# Fitting a minibinder to a Staphylococcus head-tail connector protein

This site on the Staphylococcus head-tail connector protein mixes aromatic rings and leucines with lysines and acidic side chains. A binder has to cover the oily patches without stranding charges away from water or a partner. The starting design, an 85-residue minibinder, meets the site mainly with helices 3 and 4. All structures and binding changes here are computed by a model, not measured.

Target sequence: MHLDSIKLWLKVDYGYEDSLINELIESAISELKLSGVPEYEEGAAEYPLYKTAIKYIIARDFESRGYVGDGSKSKSFNDKALKNLILKLKEW

Starting binder: SMSDAELEAEILRRAAGDDEDDEEAALRLADRYLRRLLRRGEISRDVYREMRRFFRLDYRRARSPEGRREEFADQLAAVRALRAV

Each mutant is built on and compared with the best design so far, called the reference. Residues belong to the binder unless marked as the target's.

## Helix 3 and the aromatic surface

Against the target, combining D46N, E50A and F54L makes for a better predicted binder. Asn46 trades a salt bridge to target Lys80 for a hydrogen bond to target Asn78. Ala50 still meets target Tyr56, while Leu54 touches less than the phenylalanine did. Removing charge and bulk beside the tyrosine may ease the fit, though no single substitution can be credited. This mutant becomes the reference.

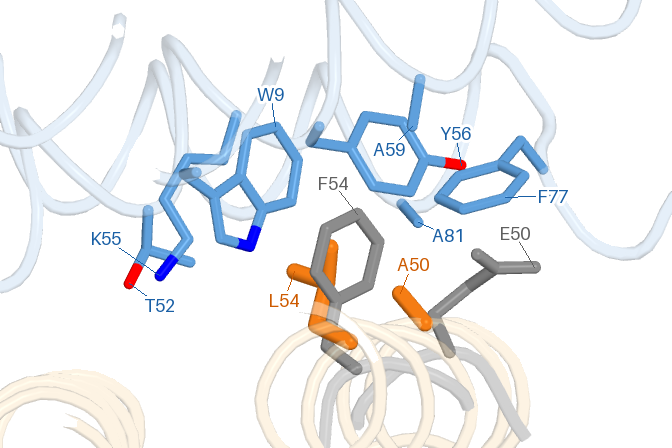
F54L and E50A, with old side chains gray and new ones orange, near target Trp9, Lys55 and Tyr56 in blue. In every panel, a dashed line is a polar contact in that particular model; the text goes by what most predictions agree on, which may be fewer bonds.

With M51E, R60M and A78F, predicted binding suffers badly. The model cannot place this mutant reliably, so explanations rest on the old contacts. Met51 and Ala78 both lie against target Thr52, where a charge could be costly to bury and a ring hard to fit. The reference stands.

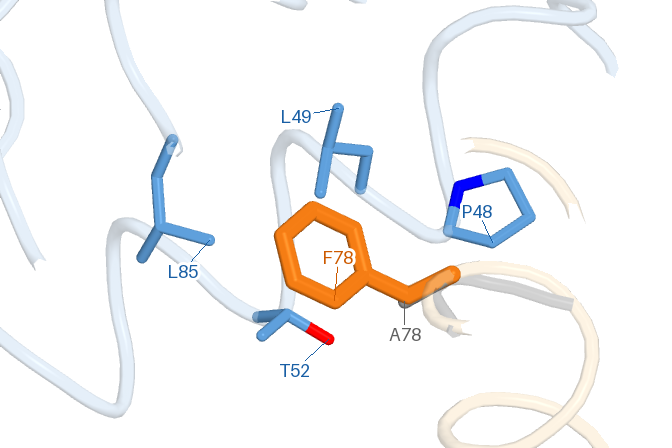
A78F overlaid on the reference pose, near target Leu49 and Thr52.

For L57A, R63K and R83K, modelled binding deteriorates sharply, and the set is dropped. No dependable pose emerges. In the reference, Leu57 rests against target Trp9, so alanine probably leaves that ring less covered, although the loop substitutions may also contribute.

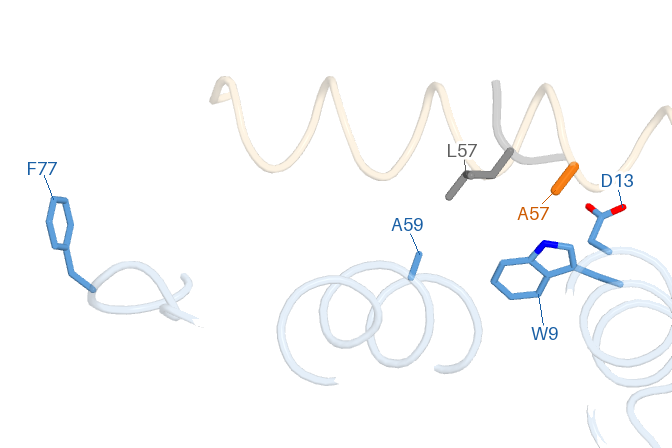
L57A beside target Trp9 and Phe77.

## The flanks of the contact helices

Given N46F, A81D and A84N, the model expects greatly diminished binding and finds no convincing arrangement. Phenylalanine cannot reproduce the side-chain hydrogen bonding of Asn46, which engages target Asn78. Aspartate also brings charge where Ala81 meets target Trp92. Either could matter, and nothing is kept.

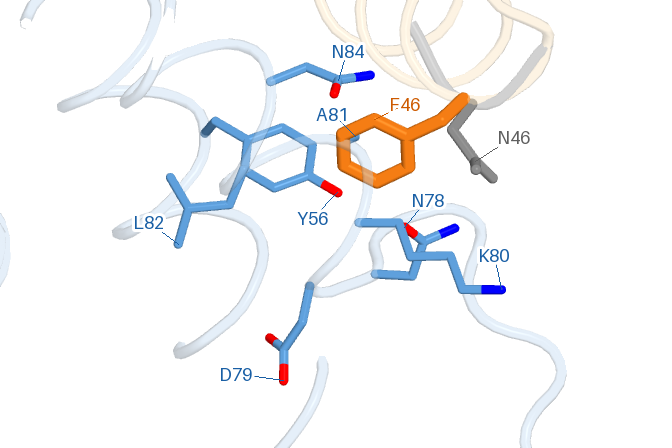
N46F overlaid on the reference pose, near target Asn78, Lys80 and Ala81.

The S44R, R53Y and A77L mutant looks like a long step backward in the prediction, and its placement is uncertain. In the reference, which stays, Ser44 hydrogen-bonds to target Asn84, Arg53 pairs with target Glu63, and Ala77 sits against target Pro48. Lost polar pairings and added bulk are both plausible causes.

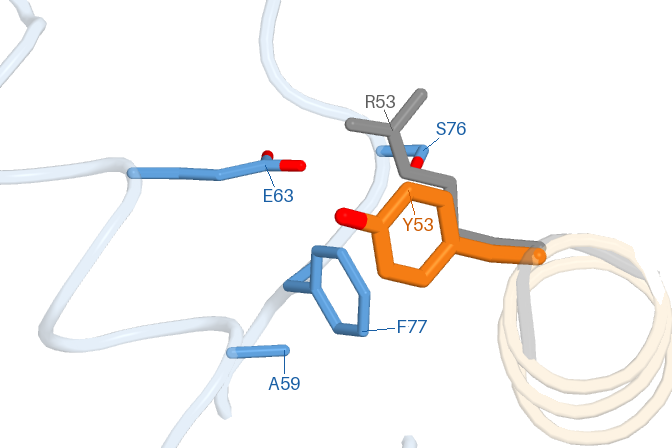
R53Y overlaid on the reference pose, near target Glu63 and Phe77.

## Helix 4 and the target's lysines

Together, G67L, E70R and Q75L make for a better binder in the model, and all are carried forward. Leu67 and Arg70 now graze target Leu8 and Ser5, respectively, while Leu75 keeps light contact with target Thr52 and Lys55. Arg61 loses its salt bridge to target Asp13. These contacts hardly explain the gain; replacing glycine may steady helix 4.

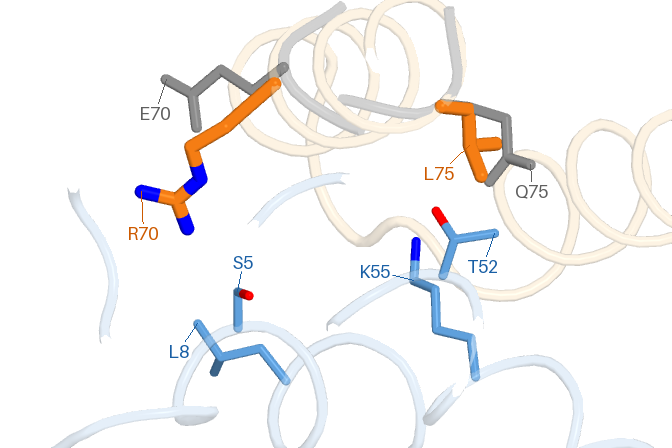
Q75L and E70R near target Ser5, Leu8, Thr52 and Lys55.

On the matter of R61V, D74I and A77L, computed binding suffers severely, so the reference holds. The pose is unresolved, but isoleucine cannot keep Asp74's salt bridge to target Lys51, and valine may fall short of target Trp9, which Arg61 reaches. Leu77 may also crowd target Pro48.

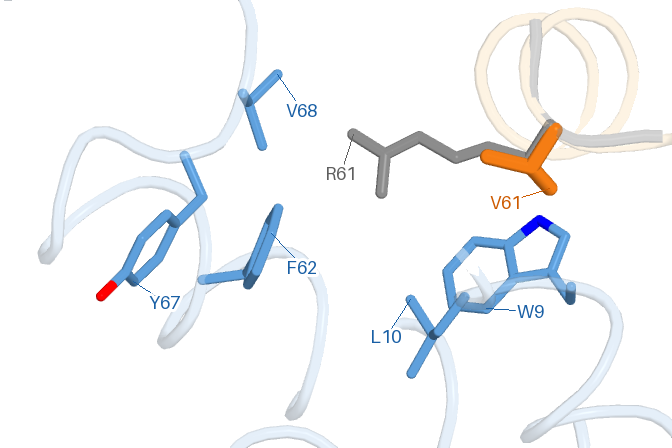
R61V overlaid on the reference pose, near target Trp9.

With N46L, L67K and E71Q, predicted binding deteriorates steeply relative to the reference, which is retained. The model settles on no trustworthy complex. Leucine lacks the amide that Asn46 offers target Asn78, and glutamine lacks the charge with which Glu71 bridges target Lys51 and Lys55. Both losses are plausible causes.

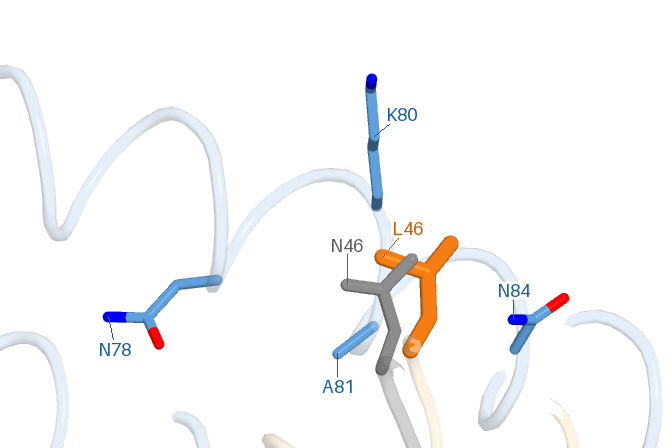
N46L beside target Asn78, Lys80 and Ala81.

## Along the target's central helix

Given A50I, R63K and L75F, the model expects diminished binding, and the set is discarded. Ile50 adds contact with target Ala81 and Lys63 leans on target Leu8, but Phe75 finds no steady partner. The binder shifts, losing contacts from Asn46, Val47 and Leu54 to target Lys80, Asn84 and Tyr56, respectively. The added bulk may displace helix 3.

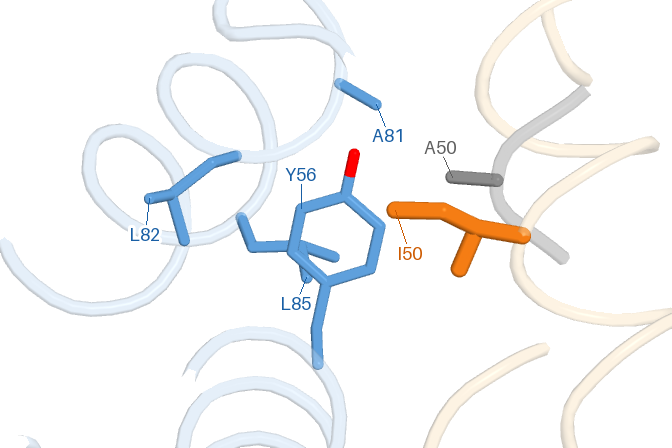
A50I near target Tyr56 and Ala81.

Honestly, the R53Q, A78S and A81N mutant looks like a large predicted setback, and it is not kept. Its docking is uncertain. Gln53 cannot form a salt bridge with target Glu63, and polar groups may poorly suit the spots where the alanines meet target Leu49, Thr52 and Trp92.

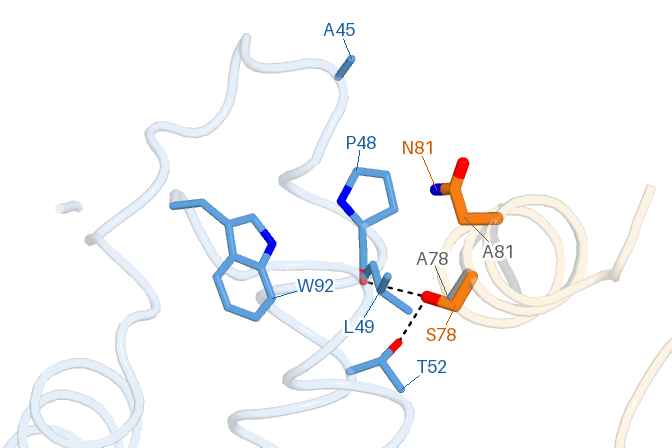
A78S and A81N near target Leu49, Thr52 and Trp92.

Against the target, L54N with D74Q and L75A makes for a far worse predicted binder, with no reliable placement. The set makes position 54 polar beside target Tyr56, removes the charge paired with target Lys51, and shortens position 75. Packing and charge pairing probably both weaken. The reference stays.

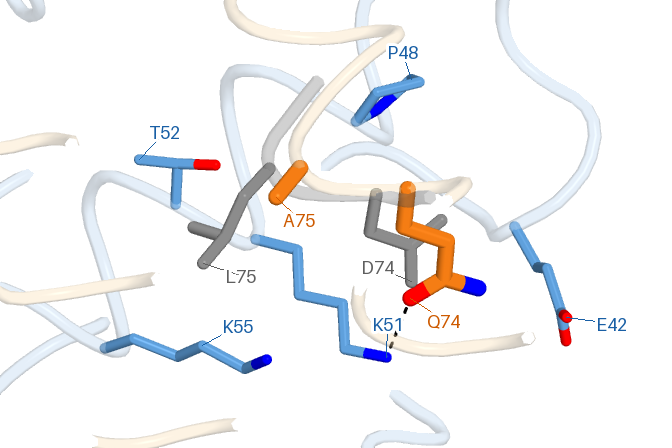
D74Q and L75A near target Lys51, Thr52 and Lys55.

## The far end of helix 3 and its surroundings

With R14A, L37F and R60E, predicted binding improves, giving a new reference. None of these positions steadily touches the target before or after, so contacts do not explain the result. An effect on the binder's fold or overall charge is possible.

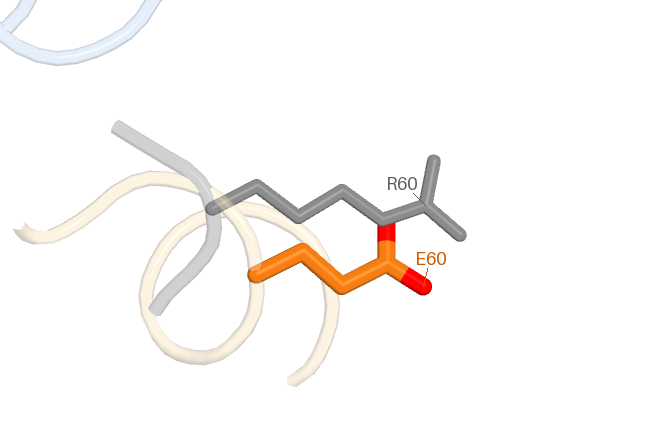
R60E, with no target residue close enough to be drawn.

For A50N, R61G and E71V, computed binding deteriorates greatly, and the mutant is set aside. Asn50 and Asp58 gain hydrogen bonds to target Tyr56 and Ser5, respectively. However, Gly61 gives up contact with target Asp13, and Val71 loses the salt bridges to target Lys51 and Lys55. The new hydrogen bonds apparently cannot compensate.

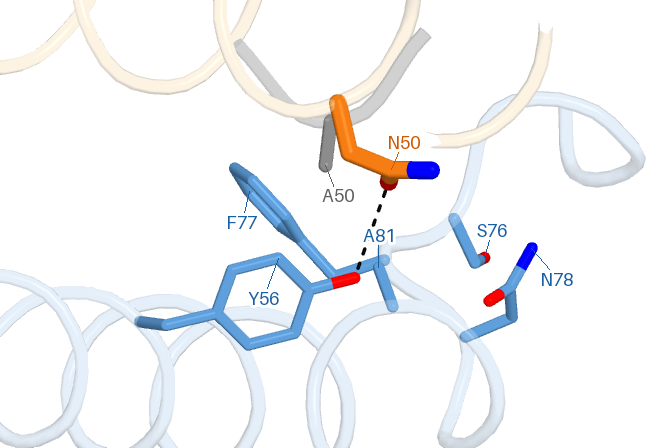
A50N near target Tyr56, Asn78 and Ala81.

Given R53Y, R61E and R63K, the model expects much weaker binding, leaving the reference unchanged. Tyr53 still lies against target Phe77 but loses the salt bridge to target Glu63 and the hydrogen bond to target Ser76. Glu61 only skims target Asp13, and Lys63 only brushes target Val12. Removing positive charge beside the target's acids is a likely cost.

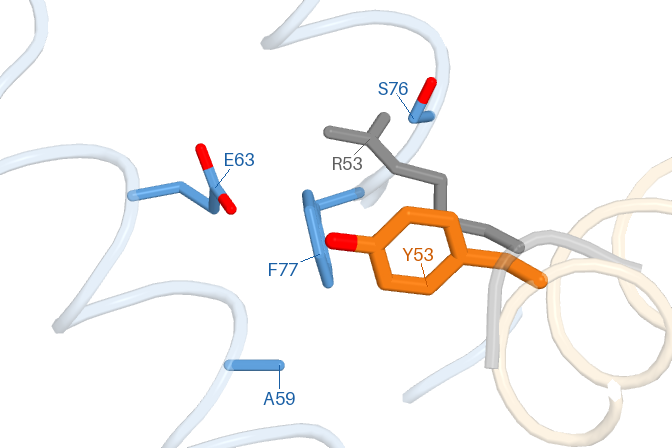
R53Y beside target Glu63, Ser76 and Phe77.

## Nonpolar contacts along helix 3

The L54V, A62L and L75F mutant looks like a step backward in the model and is dropped. Val54 touches target Thr52, Lys55 and Tyr56, and Leu62 reaches target Trp9. Yet Phe75 again lacks a steady partner, and Ala78 loses target Thr52. The extra contacts may come at the expense of how helix 4 sits.

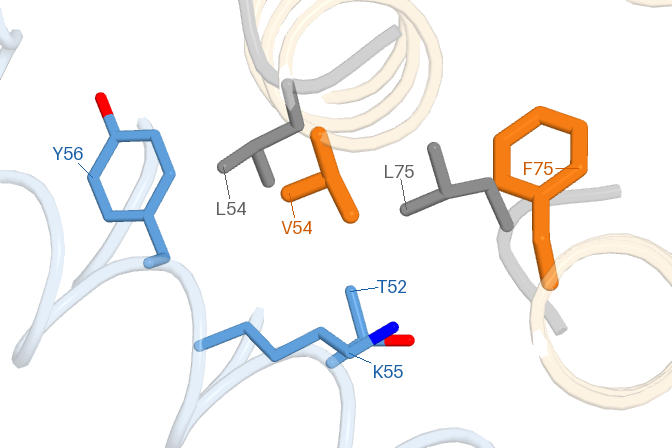
L54V and L75F near target Thr52, Lys55 and Tyr56.

Against the target, E24R with V47I and A84N makes for a better predicted binder, and all are kept. Ile47 meets target Asn84 as valine did, perhaps more snugly, while the binder's Arg24 and Asn84 make no steady target contact. The gain cannot be assigned to one substitution, but it suggests that A84N was not the main problem when combined with N46F and A81D.

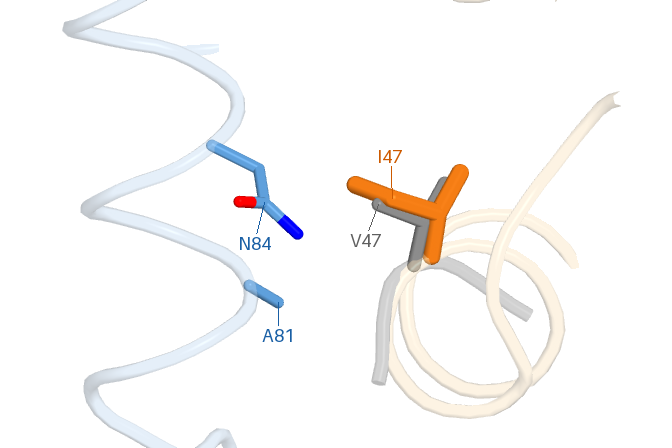
V47I beside target Ala81 and Asn84.

## The interface as a whole

This mutant is the best design overall, with far better predicted binding than the start and a confidently modelled interface. It carries R14A, E24R, L37F, D46N, V47I, E50A, F54L, R60E, G67L, E70R, Q75L and A84N.

Final binder: SMSDAELEAEILRAAAGDDEDDERAALRLADRYLRRFLRRGEISRNIYRAMRRLFRLDYERARSPELRRREFADLLAAVRALRNV

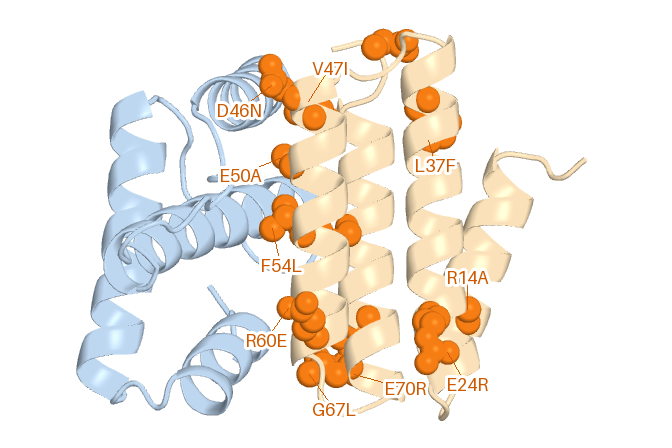
The final complex, with the target pale blue, the binder pale orange and side chains that differ from the start as orange spheres.

Because substitutions come in groups, preferences at single positions remain inferences. The predictions favor a nonpolar face of moderate bulk: Met51 against target Thr52, Leu54 and Leu57 across target Tyr56, Phe77 and Trp9, Ile47 against target Asn84, and Leu82 against target Leu49 and Leu85. Small alanines suit the close approaches at 50, 77, 78 and 81.

Around that face, they favor matched polar partners: Arg53 and Arg61 for target Glu63 and Asp13, the acids Asp58, Glu71 and Asp74 for target Lys51 and Lys55, and Asn46 for target Asn78. They favor designs that avoid breaking these pairings, enlarging the alanines, putting phenylalanine at 75, or adding polar groups to the nonpolar face.